The target is a Cullin N-terminal domain-containing protein from rosids.

Target sequence: MDRKTIEWDQGWHNIQNAITKLKRILEEKPEQPFSSEEYIELYTTIYNMCKQKPPHDYSQQLYDKYREAFEEYITSTVRNIDAYPIF

Starting minibinder sequence: DPEMEGDLAALEALAEHDDPDSPFYYFAYQFFLLRSVNRTIRRAVRRAGGRPARRDLLAALRPVFERFAERAPNDRLRRTVQELFAIVVRELQ

Modelled complex:
């Protein structure tokens, strides 16, 4: 079977799902740890997005989007200290 | 901070089995940094019994960012850690 090219929108959507789960873990919500399958899927998605032939080699876009996402998270976190429990 | 040092050791171990210049490692490094940031904020809030003074929170967070910047395996990660701390400083001033 031919392997399909991962488009940006599809690949980033899968990565965003992982980021959402990670945010829940950071917030200490009831969340399962990453399973081996989830880790392998995330790693494989990122790897393929980086190693595809141009114009589908998304390494730079991934760096940019990760930086953007984490800058937004830390800005929100520092602005919303009241959300942290005191117990 | 033993939990922070444990996270840094885990990142070092990951770098032995993966490319520390990869987008995956770039993602993982920032995630572990944010874990330490969240733990530090929780401690500061708990110690203050509410919203900590800005200078106390900044003093608690600075060594976390300094340690992650010191241990960063490449310039991209070091700059990113420093840029994230610059946001923290700006928001807390």
């Amino acid at each position: 079977m031919d392997r399909k090219t991962i488009e940006w929108d599809q690949g980033w959507h899968n990565i965003q799902n992982a980021i959402t789960k990670l945010k829940r873990i950071l917030e200490e919500k009831p969340e399962q740890p990453f399973s081996s399958e989830e880790y392998i899927e995330l790693y494989t998605t990122i790897y393929n997005m980086c190693k595809q032939k141009p114009p589908h080699d998304y390494s730079q876009q991934l760096y940019d989007k990760y930086r953007e996402a984490f800058e937004e998270y830390i800005t929100s976190t520092v602005r919303n200290i009241d959300a942290y429990p005191i117990f | 901070d033993p939990e922070m040092e444990g996270d840094l050791a885990a990142l070092e171990a990951l770098a032995e089995h993966d490319d520390p210049d990869s987008p995956f490692y770039y993602f993982a490094y920032q995630f572990f940094l944010l874990r330490s940031v969240n733990r530090t904020i929780r401690r500061a809030v708990r110690r203050a019994g509410g919203r900590p003074a800005r200078r106390d929170l900044l003093a608690a967070l600075r060594p976390v960012f300094e340690r992650f910047a010191e241990r960063a395996p490449n310039d991209r990660l070091r700059r990113t850690v420093q840029e994230l701390f610059a946001i923290v400083v700006r928001e807390l001033q």

All structures and binding outcomes here are predictions from computer-modelled interfaces, not measurements.

## Round 1: F24L

Binder Phe24, early in helix 2, rests against the target's Tyr39, Tyr43 and Ile46. As far as predicted binding goes, F24L is about neutral, so the starting design remains the baseline. Leucine gives up Tyr39 but keeps the other contacts, suggesting that a smaller hydrophobic side chain is enough here.

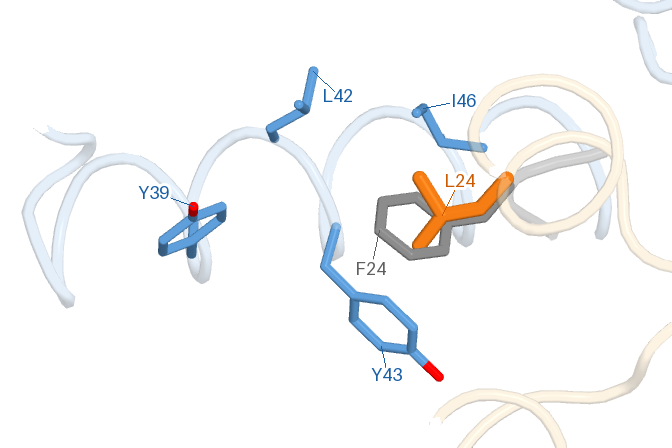
F24L beside target Tyr39, Tyr43 and Ile46, with the old side chain gray, the new one orange and target residues blue. Only one of the repeated predictions is pictured each time, with dashes for its possible hydrogen bonds; the text goes by what most predictions agree on, which may be fewer bonds.

## Round 2: L84Q

On binder helix 4, Leu84 touches target Glu71 and Ile74. Given L84Q, the binder is predicted to bind better, and the change is carried forward. Glutamine keeps only Ile74, which binder Phe65, Ile87 and Val88 stop touching. An amide may suit the acidic neighborhood better, but the contacts alone do not explain the gain.

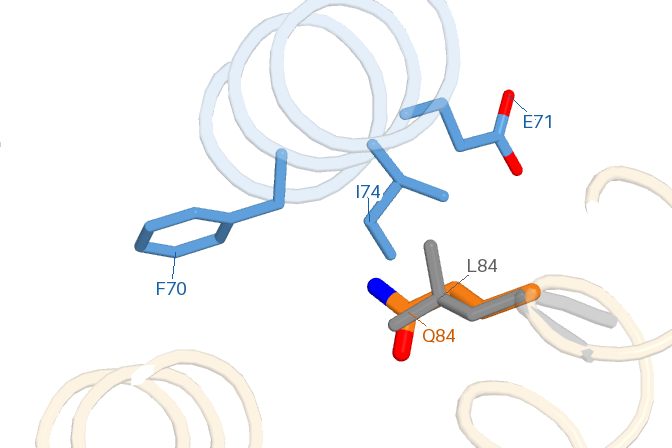
L84Q with target Phe70, Glu71 and Ile74.

## Round 3: L34T and V45Y

In binder helix 2, Leu34 sits among target Leu26, Phe70, Tyr73 and Ile74, while Val45 meets target Tyr84 and Ile86. If tested together, L34T and V45Y are expected to come out behind the baseline.

Threonine loses Phe70 and Ile74. The new tyrosine trades Ile86 for target Ile81, hydrogen-bonding to its backbone, and binder Asn38 loses its bond to target Tyr84. Thinner hydrophobic packing at position 34 is a plausible cost, though either change could be responsible.

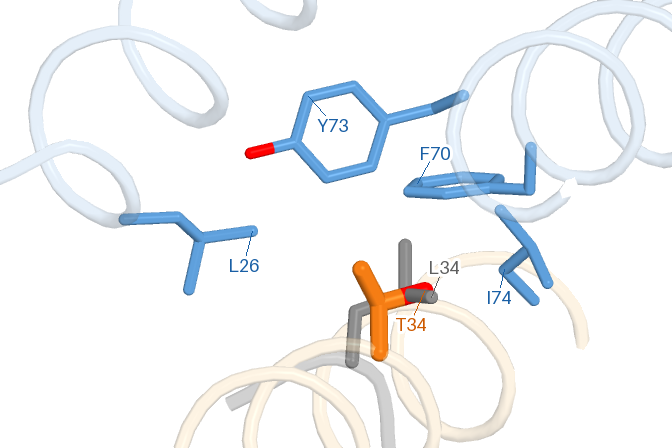
L34T with target Leu26, Phe70, Tyr73 and Ile74.

## Round 4: S22M

Ser22, in a binder loop, only grazes target Tyr63. The binder with S22M is a comparable hit to the baseline in the predictions, and serine stays. Methionine reaches target Tyr47, Cys50 and Lys51, but the cost of ordering a flexible side chain may cancel the added contact.

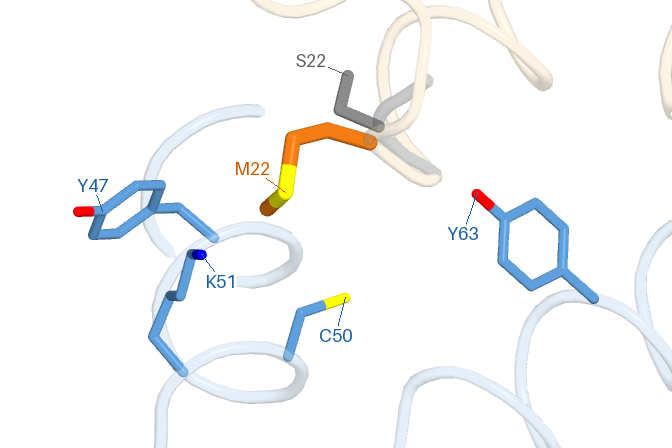
S22M with target Tyr47, Cys50, Lys51 and Tyr63.

## Round 5: E91R

Glu91, near the end of binder helix 4, lies against target Val78 and forms a salt bridge with target Arg79. As a result of E91R, a great deal of predicted affinity is lost.

The arginine pairs with target Glu71 and hydrogen-bonds to target Thr75, but puts positive charge beside Arg79. The binder shifts, and its distant Asp21 and Pro23 lose their hold on target Tyr63. Turning an attraction into a repulsion is the likely cause.

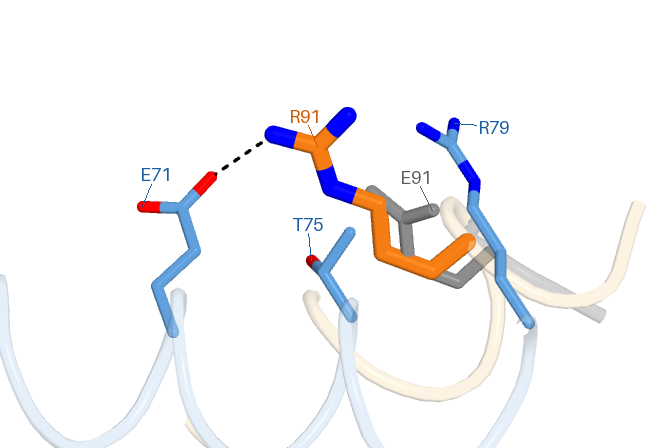
E91R with target Glu71, Thr75 and Arg79, the old binder superimposed on the new pose.

## Round 6: N38V and I41L

Along binder helix 2, Asn38 hydrogen-bonds to target Tyr73 and Tyr84, and Ile41 leans on that same Tyr84. With N38V and I41L, computed affinity decreases. Valine now touches target Leu26 and leucine target Ile81, while binder Phe24, Phe27 and Phe31 each lose some packing. The new contacts may not repay the lost hydrogen bonds, but the two changes cannot be judged separately.

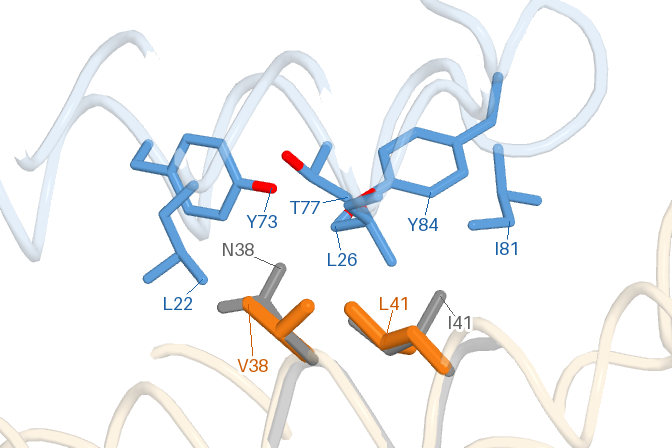
N38V and I41L with target Leu26, Tyr73, Ile81 and Tyr84, the old binder superimposed on the new pose.

## Round 7: R76N

Arg76, on binder helix 4, lies against target Tyr63. For predicted binding, R76N is detrimental. Asparagine hardly reaches the tyrosine, and binder Pro23 slips off target Ser59. The shorter side chain probably cannot replace the surface that arginine offers an aromatic ring.

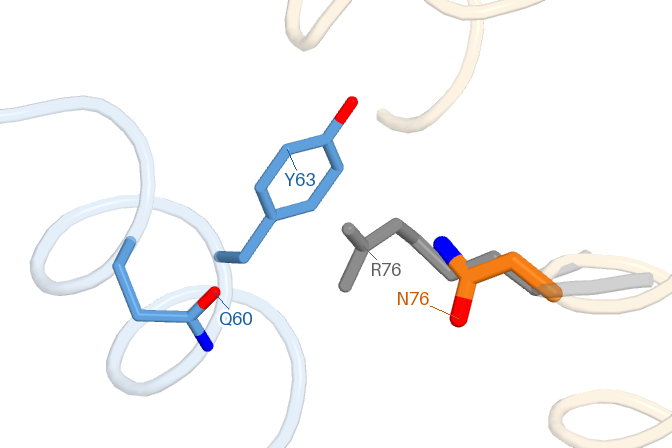
R76N with target Gln60 and Tyr63.

## Round 8: E12D and F27K

Binder Glu12, in helix 1, makes no lasting target contact, whereas binder Phe27, in helix 2, touches target Ile19, Leu22, Tyr66 and Phe70. With E12D and F27K, the binder is expected to bind better, and both join the baseline.

Asp12 stays off the interface. Lysine keeps only Tyr66 and Phe70, whose rings could suit its aliphatic stem and charged tip. Elsewhere, binder Tyr26 gains target Arg67, binder Asn38 bonds to the backbone of target Leu26, and binder Phe65 replaces Gln84 on target Ile74. Location makes F27K the likelier contributor, though this round does not isolate it.

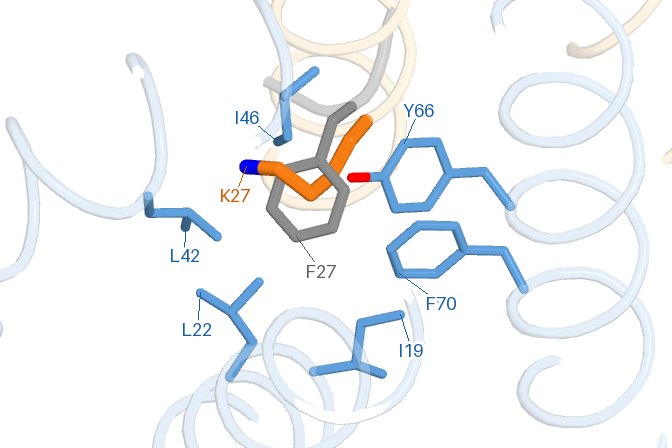
F27K with target Ile19, Leu22, Tyr66 and Phe70.

## Round 9: N38L

Binder Asn38 now hydrogen-bonds to the target's Tyr73, Tyr84 and Leu26 backbone. If tested, N38L is predicted to finish ahead of the baseline, so it is kept.

Leucine exchanges those bonds for packing against target Leu26, Thr77, Ile86 and Phe87. Binder Ile41 moves from target Tyr84 to Thr77 and Phe87, and binder Arg42 bonds to the backbone of target Ile86. Leucine seems to gather a hydrophobic cluster that the shorter valine of round 6 could not span.

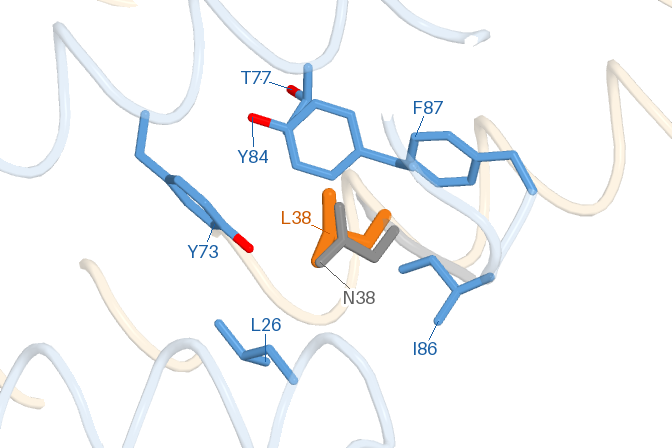
N38L with target Leu26, Tyr73, Thr77, Tyr84, Ile86 and Phe87.

## Round 10: K27F

Binder Lys27 lies against target Tyr66 and Phe70, and K27F restores the starting residue. This binder is modelled as a far weaker hit than the baseline.

Phenylalanine adds target Ile19, Leu22 and Leu42, yet binder Tyr26 loses target Arg67, binder Ile41 loses target Thr77, and binder Arg42 loses its backbone partner, target Ile86. The ring may fit locally at the expense of seating the whole helix. Since Asp12 is still present, this supports lysine as the useful change in round 8.

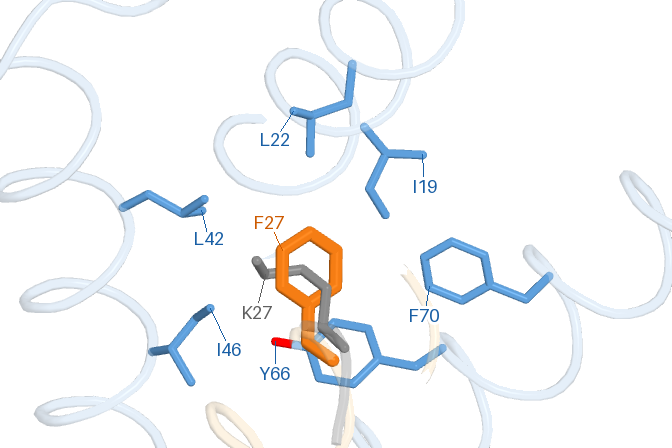
K27F with target Ile19, Leu22, Leu42, Tyr66 and Phe70.

## Round 11: Y26L

Tyr26, on binder helix 2, spans target Tyr63, Tyr66 and Arg67. As a result of Y26L, predicted affinity is lost. Leucine holds the tyrosines but misses Arg67, and the backbone hydrogen bond from binder Asp21 to target Tyr63 disappears. Despite new contacts from helix 4, this patch appears to prefer a broad aromatic side chain.

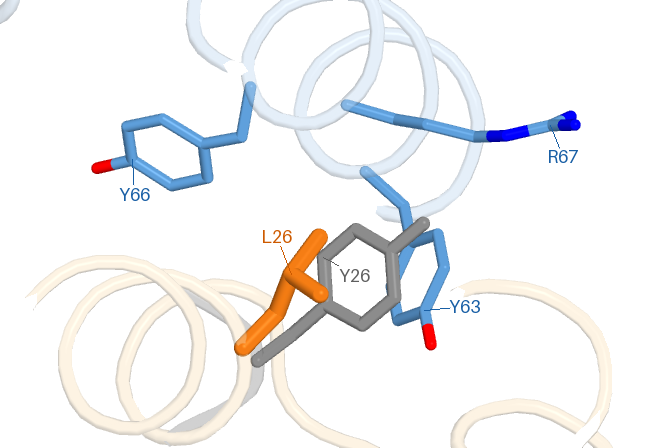
Y26L with target Tyr63, Tyr66 and Arg67.

## Round 12: D18F and K27F

The binder's loop residue Asp18 hydrogen-bonds to target Tyr43, and its Lys27 touches target Tyr66 and Phe70. With D18F and K27F, computed affinity decreases sharply.

Binder Phe18 meets target Tyr39 and Tyr43 without the hydrogen bond, binder Phe27 adds target Ile19 and Leu22, and binder Pro23 and Tyr26 lose packing. K27F alone is already very costly, so the effect of D18F remains unclear.

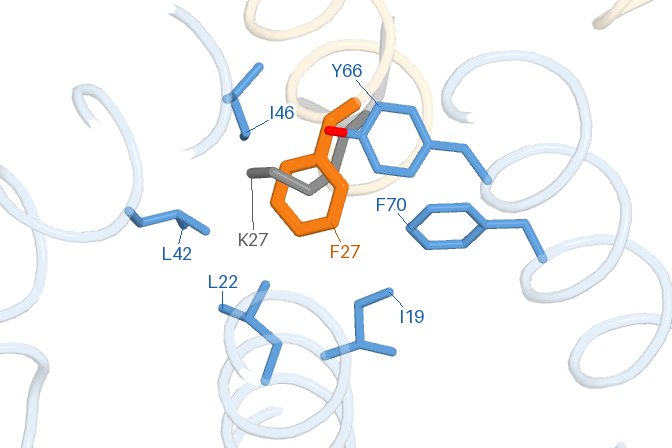
K27F with target Ile19, Leu22, Tyr66 and Phe70.

## Round 13: L38S

Binder Leu38 nestles among target Leu26, Thr77, Ile86 and Phe87. As far as modelled binding goes, L38S is strongly detrimental. Serine hydrogen-bonds to target Tyr84, and binder Ile41 and Arg42 return to their earlier partners. The hydrophobic cluster comes apart, and a polar contact is apparently poor compensation.

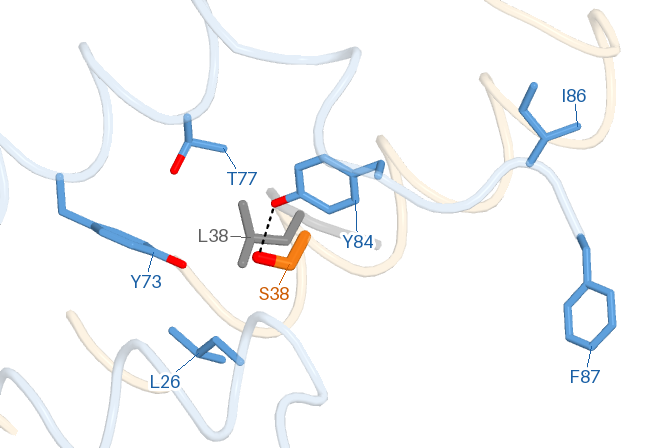
L38S with target Leu26, Thr77, Tyr84, Ile86 and Phe87.

## Round 14: Q30M and L38N

On binder helix 2, Gln30 touches target Phe70, and Leu38 occupies the cluster around target Leu26 and Phe87. Given Q30M and L38N, the binder is predicted to bind worse. Methionine keeps Phe70, while asparagine abandons the cluster to bond with target Tyr73 and Tyr84. Undoing round 9 probably explains the loss, leaving Q30M unresolved.

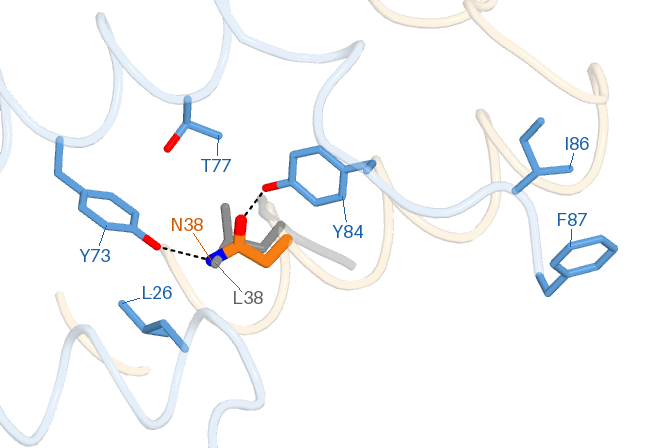
L38N with target Leu26, Tyr73, Tyr84 and Phe87.

## Round 15: F31H and E91R

Binder Phe31, in helix 2, contacts target Leu22 and Leu26, while binder Glu91 touches target Thr75 and pairs with target Arg79. If tested, F31H with E91R is expected to fall far behind the baseline. Histidine keeps only Leu22, and arginine keeps Thr75 without the salt bridge. Round 5 suggests that the charge reversal could suffice, so histidine cannot be assigned a share.

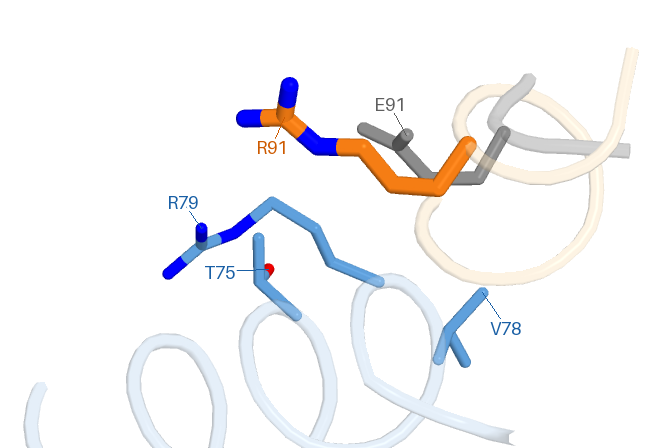
E91R with target Thr75, Val78 and Arg79.

## Round 16: F31A

F31A removes the ring that binder Phe31 sets against target Leu22 and Leu26. The resulting binder is a stronger predicted hit and becomes the baseline. Alanine touches target Phe70 instead, and binder Lys27 moves from Phe70 to target Leu42 and Ile46. Less bulk may let the lysine and its helix settle more comfortably.

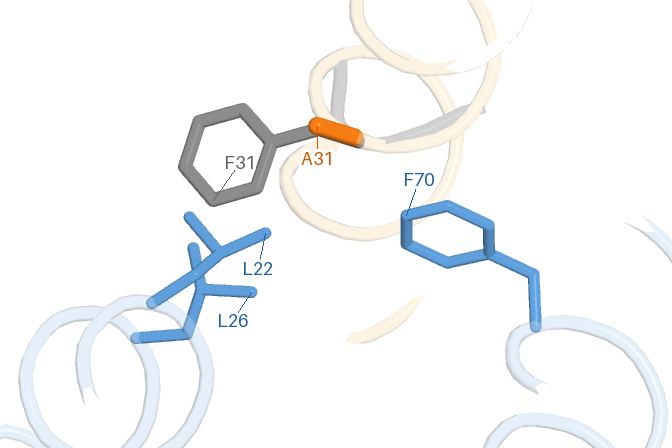
F31A with target Leu22, Leu26 and Phe70.

## Round 17: Y26L and R76L

Binder Tyr26 covers target Tyr63, Tyr66 and Arg67, and binder Arg76 also touches Tyr63. With Y26L and R76L, much predicted affinity is lost.

Each leucine contacts only Tyr63, and binder Leu38 and Ile41 both leave target Thr77. The drop exceeds that of Y26L alone, hinting that R76L adds a cost, although the baseline has changed since round 11.

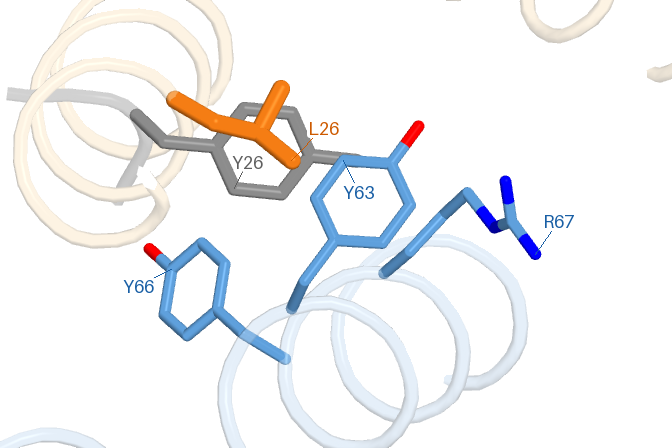
Y26L with target Tyr63, Tyr66 and Arg67.

## What this target wants

The best design is that of round 16. It carries E12D, F27K, F31A, N38L and L84Q, has a confidently modelled interface, and is predicted to bind far better than the start.

Final sequence: DPEMEGDLAALDALAEHDDPDSPFYYKAYQAFLLRSVLRTIRRAVRRAGGRPARRDLLAALRPVFERFAERAPNDRLRRTVQEQFAIVVRELQ

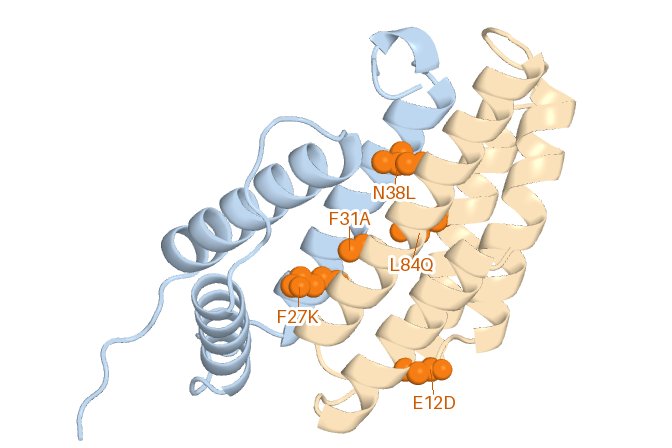
The final complex, with the target pale blue, the binder pale orange and side chains that differ from the start as orange spheres.

Binder helix 2 carries most of the interface. There the predictions favor tyrosine at 26 across target Tyr63, Tyr66 and Arg67, lysine at 27, a small residue at 31, and leucine at 38 against target Leu26, Thr77 and Phe87. Position 24 accepts phenylalanine or leucine. Binder Leu34 and Ile41 add hydrophobic packing, though neither is varied alone.

On helix 4, the predictions favor arginine at 76 against target Tyr63, glutamine over leucine at 84, and an acidic residue at 91 facing target Arg79. They disfavor leucine at binder position 26, phenylalanine at 27 or 31, small polar residues at 38 and arginine at 91. Extra local contact is an unreliable guide with this target, so each side chain is best judged by how the whole interface settles around it.